Design review of a minibinder against a Chitinophagaceae flavodoxin domain

The starting design is a 73-residue minibinder that lays two helices across a surface made mostly of loops. Its target is a flavodoxin domain-containing protein from Puia dinghuensis, possibly a single domain of that protein.

Target sequence: MVKQYYLNNKIKQDMNGVLIYKSRYGTTQQYTEWIGKALDLRLHDPDGVSQQELAAYDFLVIGTPVYFDKMLMRDWLYQHKAFLQQKQVFLFVVCLASPYERAKQDQIINNNVPEGLIDPEHIFFLPGKPVIPSIITPCKSDVIQEVNIVTLVITIKKMVAEATEL

Starting binder sequence: MTKEEKEKLIKLAYNNAHSGVYIGLDKILDLVKLITGDEAVIEKARELSMETLDAANEVLVKIKDELIEKVYS

Co-folded model of the target and the binder:
């Protein structure tokens, strides 16, 4: 029976994840909605979820913008450091300026993420808003695009698939 | 231009203005860090920069929303 087959797959205890994010001007929320849909994750504001609730999840995806070298989620990461060290953690950072410059990425990580807390391969930088668009020049594609999440989504799906197959 | 094209241009103009304010403030903050190296001064400048960006965004959103409303009126 199709229903029973589907229920049996749920019983096999696939990895469960949750997405926790802060957003100030809407861009991080947009990425959060795309990622959450692609990975079938519940979304939480950090103030609306307890650490006890988070303990039930196998992995966490954390979303934050950075402004003036400070992540909105910085204090939350430090406050929950001991708990997060016990979990698989993924981080995406929404940047208004220079999202792809490695030196800037390293500076942001060093200033905001407790040392050793998150695997560098699990940290993803996403573009926030156009840097220098001209409204006179013919329209360019919006910098904030759903395709920007693909590497993050594939990375997490590979981890989940590998855990399930064993 | 169609109404949809006008709306797209208004949203792009908003994004550009917001980015421009941020970039200008961020460059000033870089100078504060370089010249002073004083963490208390840097933190105060960051707080003021964030307050300025918030205030600018509030005005820019109002302008954007009023322009879009005019396009579809």
């Amino acid at each position: 029976m199709v229903k029973q087959y589907y229920l049996n797959n749920k019983i096999k205890q696939d990895m469960n994840g949750v997405l926790i994010y802060k957003s100030r001007y809407g861009t991080t929320q947009q990425y959060t909605e795309w990622i959450g849909k692609a990975l079938d994750l519940r979304l939480h504001d950090p103030d609306g979820v307890s650490q006890q609730e988070l303990a039930a999840y196998d992995f966490l995806v954390i979303g934050t913008p950075v402004y003036f070298d400070k992540m909105l989620m910085r204090d939350w990461l430090y406050q929950h450091k001991a708990f997060l060290q016990q979990k698989q953690v993924f981080l995406f950072v929404v940047c208004l300026a220079s999202p792809y410059e490695r030196a800037k990425q390293d500076q942001i990580i060093n200033n905001n993420v407790p040392e050793g807390l998150i695997d560098p391969e699990h940290i993803f930088f996403l573009p926030g808003k156009p840097v220098i668009p001209s409204i006179i020049t013919p329209c360019k594609s919006d910098v904030i695009q759903e395709v920007n999440i693909v590497t993050l989504v594939i990375t997490i799906k590979k981890m989940v698939a590998e855990a399930t197959e064993l | 231009m169609t109404k949809e094209e006008k709306e797209k241009l208004i949203k792009l103009a908003y994004n550009n203005a917001h980015s421009g304010v941020y970039i200008g403030l961020d460059k000033i903050l870089d100078l504060v860090k370089l010249i002073t190296g004083d963490e208390a001064v840097i933190e105060k400048a960051r707080e003021l920069s964030m307050e300025t960006l918030d205030a600018a965004n509030e005005v820019l959103v109002k302008i954007k929303d009023e322009l879009i409303e005019k396009v579809y009126s």

On the binder's first helix, Y14, N15, H18 and S19 meet the target loop carrying K129 and P130. Further along, binder Y22, L25, D26 and L29 gather around target F68, and binder K33 pairs with target D69. The second helix closes on F68 with R46, S49, M50 and L53, then runs past target R24 and Y25 with D54 and N57. All structures and outcomes described here come from computer prediction and scoring of the interface, not from measurement. Mutations always refer to the binder, and each variant is built on and compared with the running best.

1. N15Y with M50L leaves predicted binding about the same. Y15 keeps target P130 but leaves K129, while L50 holds target R24 and F68 and gives up Y25 and Y67. Binder S19 loses its hydrogen bond to the target backbone, and binder L12 gains contact with target P130 and P133. The gains may offset the losses, and the starting design remains the running best.

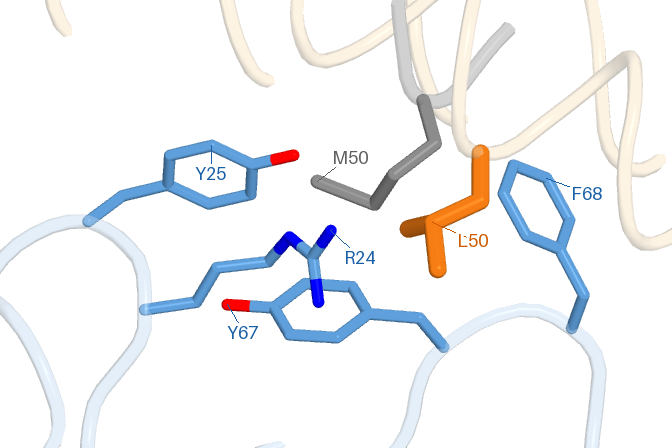
M50L beside target R24, Y25, Y67 and F68, with the old side chain in gray, the new one in orange and target residues in blue. Each close-up shows one of several predicted models, with close polar atoms joined by dashes; the text goes by what most predictions agree on, which may be fewer bonds.

2. K8L with I23L is computed to be roughly neutral. On the first helix, L8 reaches target P138 and C139, where lysine had no lasting contact, and L23 meets target A97 instead of grazing V131. Binder N15, H18 and S19 each lose an interaction with the target's K129–P130 loop, which may cancel the added hydrophobic contact. Neither mutation is kept.

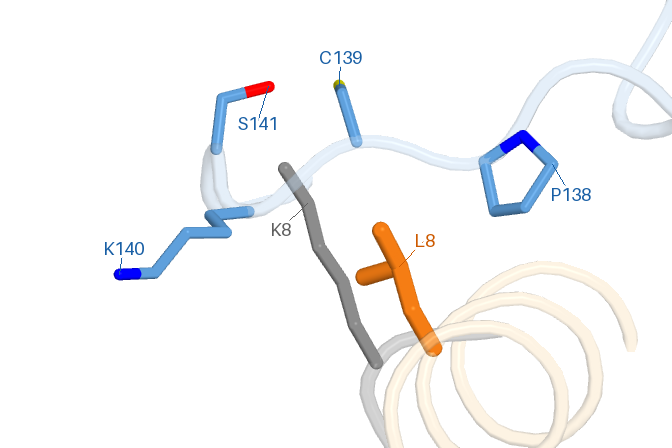
K8L near target P138, C139, K140 and S141.

3. Y22R with L53R is a far poorer predicted binder. Y22 lay against target Y67, F68 and L96 and hydrogen-bonded to the F68 backbone, while L53 touched target Y25, Y67 and F68. The variant cannot be placed reliably on the target, so its contacts are unknown. Two charged side chains plausibly suit this aromatic, hydrophobic patch badly, and both are discarded.

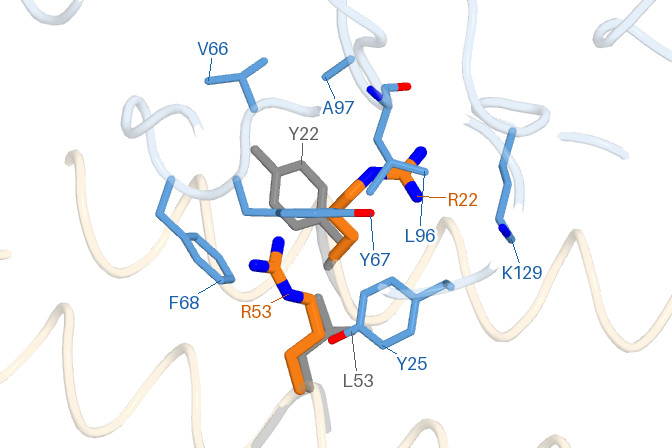
Y22R and L53R, laid onto the earlier design's pose, among target Y25, Y67, F68 and L96.

4. I23V with D26K outperforms the starting design in silico. V23 only brushes target V131, as isoleucine did. K26 retains contact with target F68 and adds a salt bridge to D69, though it also sits near the positive target K104. Offering an opposite charge to D69 is the likeliest source of the gain, but the mutations are not tested apart. Both enter the new running best.

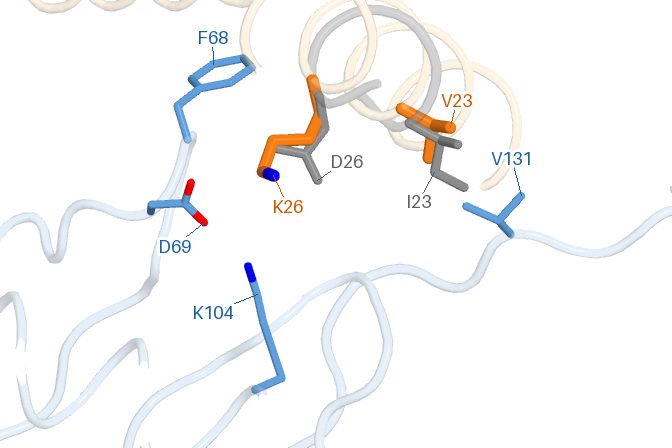
D26K and I23V with target F68, D69, K104 and V131.

5. L53W with N57L is predicted to bind much worse. W53 keeps the leucine's partners and extends to target L96, and L57 still touches target Y25. On the other helix, however, binder Y14, N15 and H18 all lose target K129. The bulky indole may shift how the binder sits, at a cost that a new salt bridge from binder E43 to target K70 does not cover. The pair is dropped.

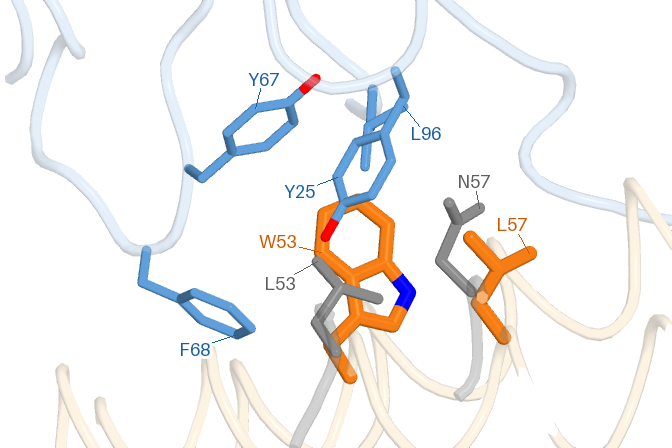
L53W and L57's replacement of N57 against target Y25, Y67, F68 and L96.

6. S19K with L53V underperforms badly in silico. In the running best, S19 hydrogen-bonds to the backbone of target K129 and touches V131, and L53 rests against the target's aromatic rings. No dependable binding arrangement emerges for the variant. A long, positive lysine may fit poorly beside target K129, and valine may fall short of the rings. Neither is carried forward.

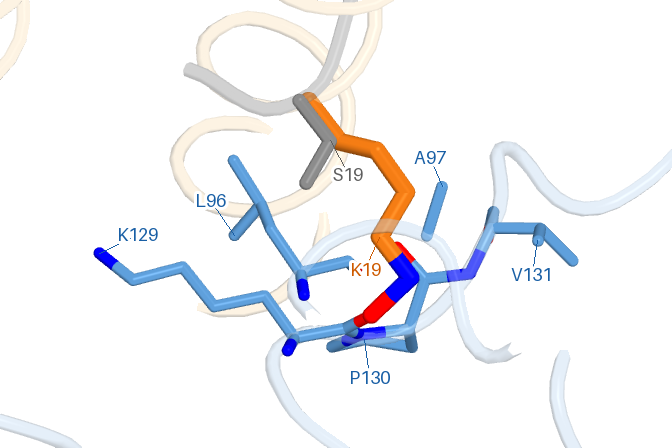
S19K near target L96, K129, P130 and V131.

7. S19N with E43Q is computed to be strongly unfavorable. N19 touches target P130 but lacks the serine's backbone hydrogen bond, and binder Y14 and H18 lose target K129. Q43 has no lasting contact, though glutamate only grazed target K70. Since both replacements tried at 19 are larger than serine, limited room there is a reasonable inference. The running best stands.

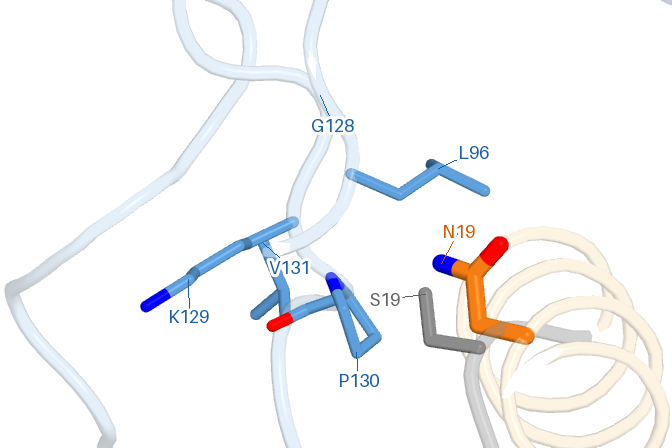
S19N beside target G128, K129, P130 and V131.

8. Y14R with N57V is predicted to be very harmful. Tyrosine lay against target K129, whereas R14 finds no steady partner, perhaps because a positive group is a poor substitute for a ring next to a lysine. Binder S19 also loses its hydrogen bond to the K129 backbone. V57 stays on target Y25 but lacks the asparagine's polar amide. Both are set aside.

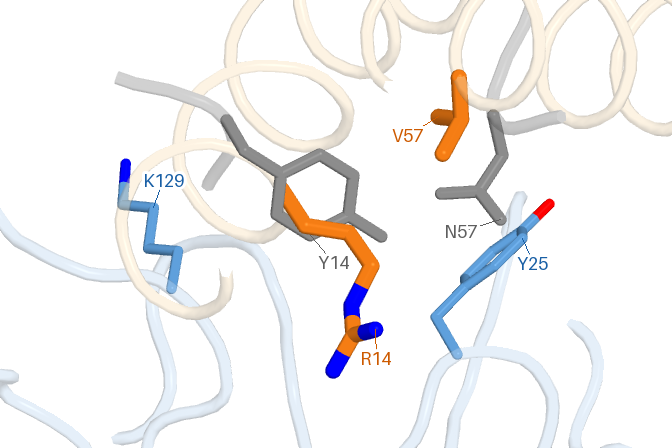
N57V and Y14R with target Y25 and K129.

9. N16Q with N57M is a poorer predicted binder. Q16 adds a hydrogen bond to the backbone of target I132, a residue asparagine already touched, and M57 remains against target Y25. Binder H18 gains target L96 while binder Y14 loses K129. These exchanges do not clearly account for the decline, and the variant is not kept.

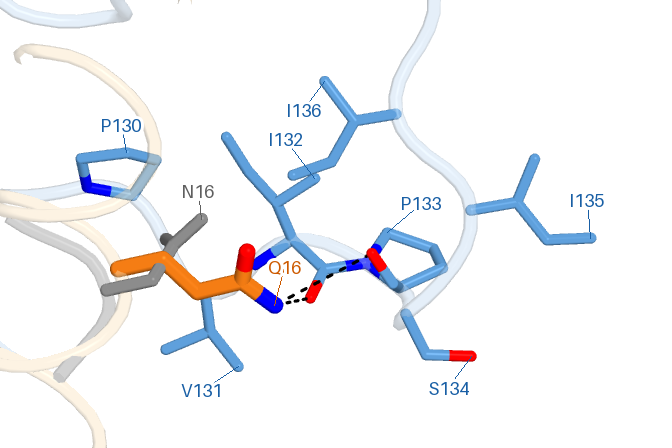
N16Q along the target stretch from P130 to I136, including I132.

10. L53F with N57K falls far below the running best in silico. Like tryptophan, F53 adds target L96 to the leucine's contacts, and again binder Y14, N15 and H18 come off target K129. K57 still meets target Y25. The repeated pattern suggests that a ring at 53 unseats the first helix, although position 57 changes in both cases. This pair goes no further.

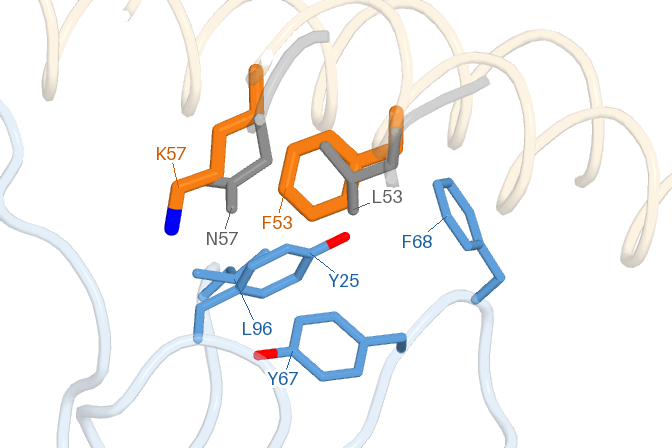
L53F and N57K against target Y25, Y67, F68 and L96.

11. N16L with K33Q is predicted to be harmless, with no clear gain. L16 extends the asparagine's contact with target I132 to P130 and V131, a nonpolar stretch that should suit leucine. Q33 gives up the salt bridge to target D69, and binder S19 loses its hydrogen bond to the K129 backbone. Better packing may balance the lost polar interactions. The running best is unchanged.

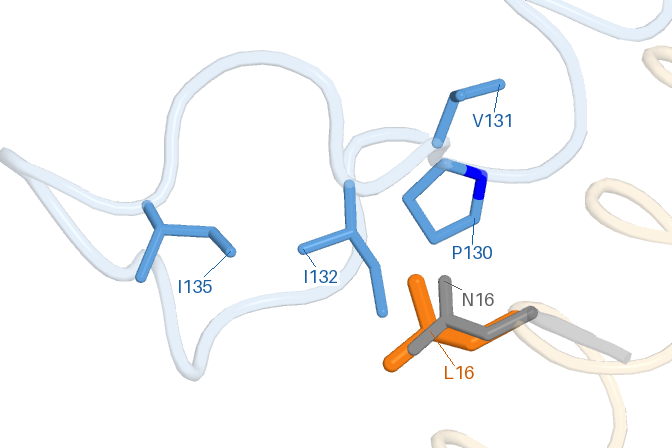
N16L next to target P130, V131, I132 and I135.

12. Y22W with K26M is computed to be unfavorable. W22 still meets target Y67, F68 and L96 but lacks the tyrosine's hydrogen bond to the F68 backbone. M26 touches target F68 and L96 and cannot form the salt bridge to D69. Those polar losses probably outweigh the hydrogen bonds that binder Y14 and H18 now make to target K129. Neither mutation is retained.

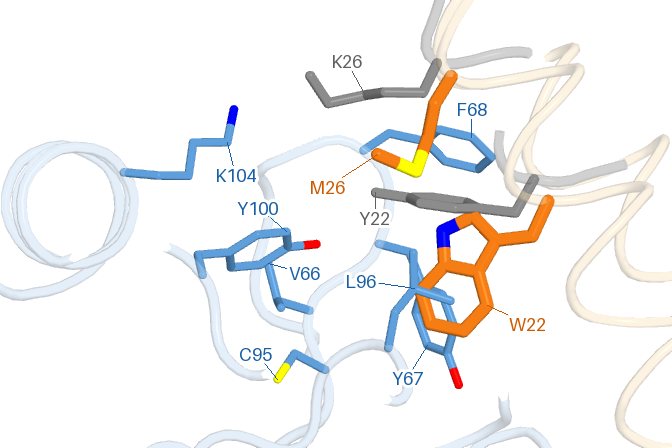
Y22W and K26M around target Y67, F68, L96 and K104.

13. H18I with L25V is predicted to bind far worse. Histidine spanned target Y25 and K129, but I18 holds neither, and binder Y14 and S19 also lose interactions with the K129 loop. Binder V25 still reaches target F68. A branched side chain at 18 may lack the reach and flat face needed to fill the gap. The pair is left behind.

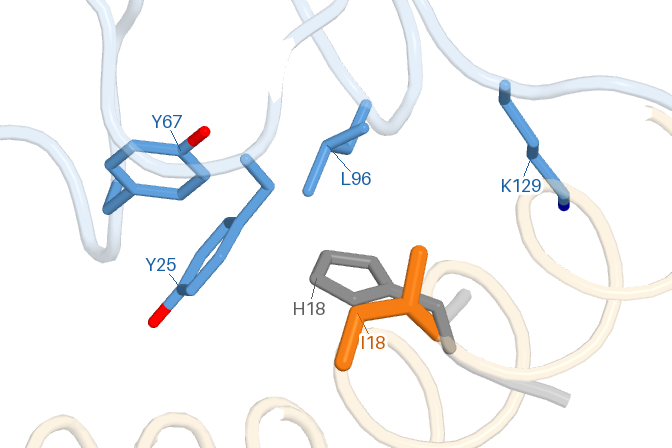
H18I among target Y25, Y67, L96 and K129.

14. L53G with D54V is a much poorer predicted binder. It removes the leucine's contact with the target rings, along with the aspartate's salt bridge to target R24 and hydrogen bond to target Y25. The prediction settles on no trustworthy position for the binder. Either loss could be responsible, and glycine may also weaken the second helix. Both mutations are discarded.

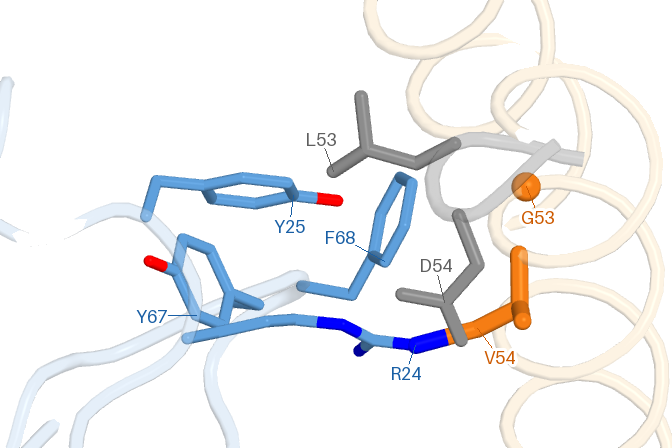
D54V and L53G facing target R24, Y25, Y67 and F68.

15. H18F with L29F is predicted to bind better. F18 keeps the histidine's contacts with target Y25 and K129 and adds L96, while F29 takes over the leucine's place against target F68. A larger, nonpolar ring at 18 plausibly fills the space that isoleucine could not, and F29 offers ring-to-ring contact. Their shares of the gain cannot be separated, and both join the running best.

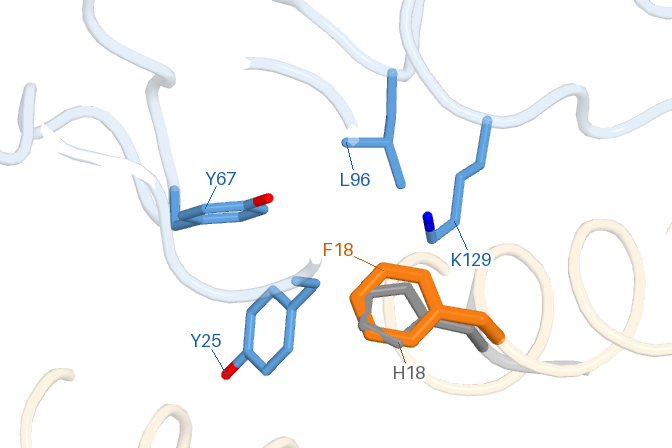
H18F among target Y25, Y67, L96 and K129.

16. R46Q with N57M underperforms the running best in silico. Q46 still touches target F68 and K70, but its backbone hydrogen bond moves from target F68 to Y67. M57 stays on target Y25, while binder M50 loses that residue and binder Y14 loses target K129. N57M appears in an earlier unfavorable pair too, so R46Q cannot be singled out. Neither is adopted.

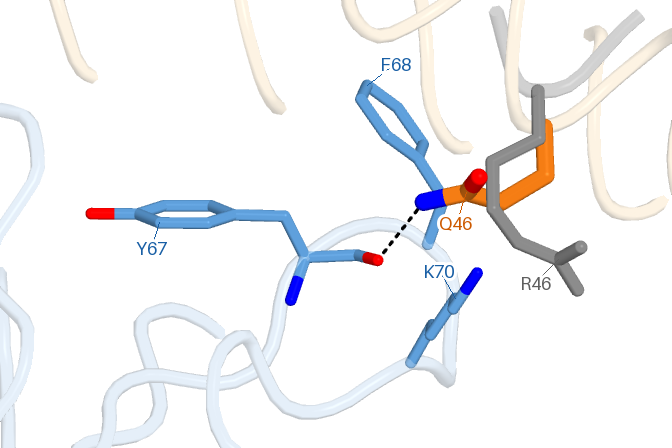
R46Q beside target Y67, F68 and K70.

17. Y22L with E43N is predicted to be harmful. L22 keeps target Y67, F68 and L96 but has no hydroxyl to bond with the F68 backbone. N43 loses the salt bridge that E43 makes with target K70 in the running best. Together with the tryptophan variant, this suggests that hydrophobic contact alone does not replace tyrosine at 22. The pair is not kept.

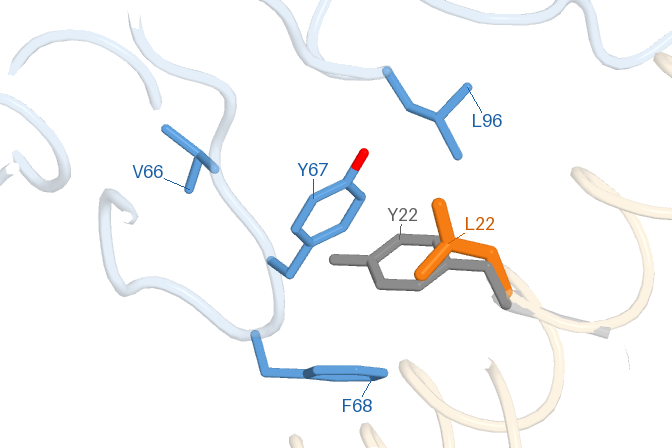
Y22L near target V66, Y67, F68 and L96.

18. Y14W with N57D is computed to be unfavorable. W14 fails to keep the tyrosine's contact with target K129, so an aromatic ring alone seems insufficient there. D57 touches target Y25 as asparagine did, but brings a negative charge with no evident partner. Either change could explain the result, and the running best holds.

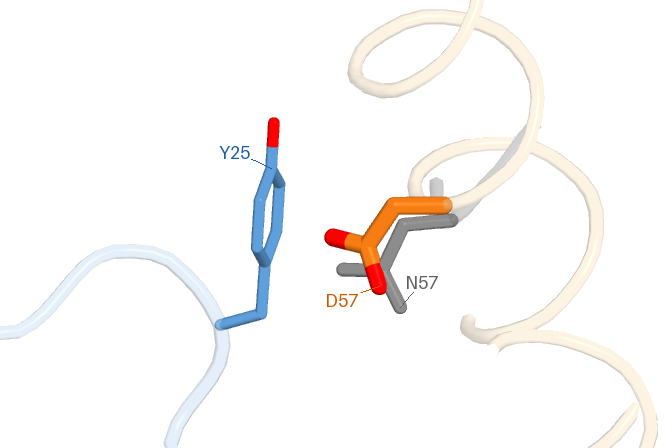
N57D against target Y25.

The best design overall is variant 15, which carries H18F, I23V, D26K and L29F. It is predicted to bind far better than the starting design, and its interface is modelled with confidence.

Final binder sequence: MTKEEKEKLIKLAYNNAFSGVYVGLKKIFDLVKLITGDEAVIEKARELSMETLDAANEVLVKIKDELIEKVYS

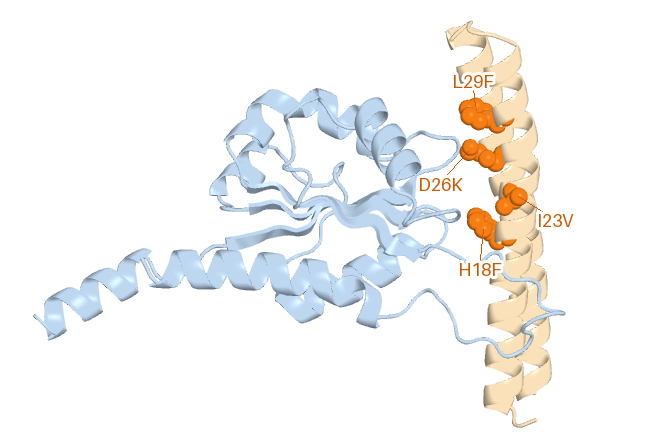
The whole final complex, with the target in pale blue, the binder in pale orange and side chains that differ from the start as orange spheres.

The predictions favor a binder that surrounds target F68 while staying seated on the K129–I132 loop. Because every variant changes two residues, the preferences for single positions are inferences. Around target F68, they point to tyrosine at binder 22, which combines packing with a backbone hydrogen bond, supported by L25, F29, R46 and M50. Phenylalanine at binder 18 spans target Y25, L96 and K129, while Y14 and a small, hydrogen-bonding S19 hold the loop. On the second helix, a medium-sized leucine at 53 and asparagine at 57 are favored against target Y25: every variant that replaces either is a poorer predicted binder.

At the edges, the predictions favor complementary charges, with binder K26 facing target D69, E43 facing K70 and D54 facing R24. Binder positions 8, 15, 16, 23, 33 and 50 appear more tolerant, since each changes in a variant with little net effect. The changes to avoid are arginines in the aromatic patch, larger residues at 19, a branched side chain at 18, and either rings or smaller residues at 53. Added hydrophobic contact is not enough in these models when it comes with the loss of the hydrogen bond to target F68 or of the first helix's hold on target K129.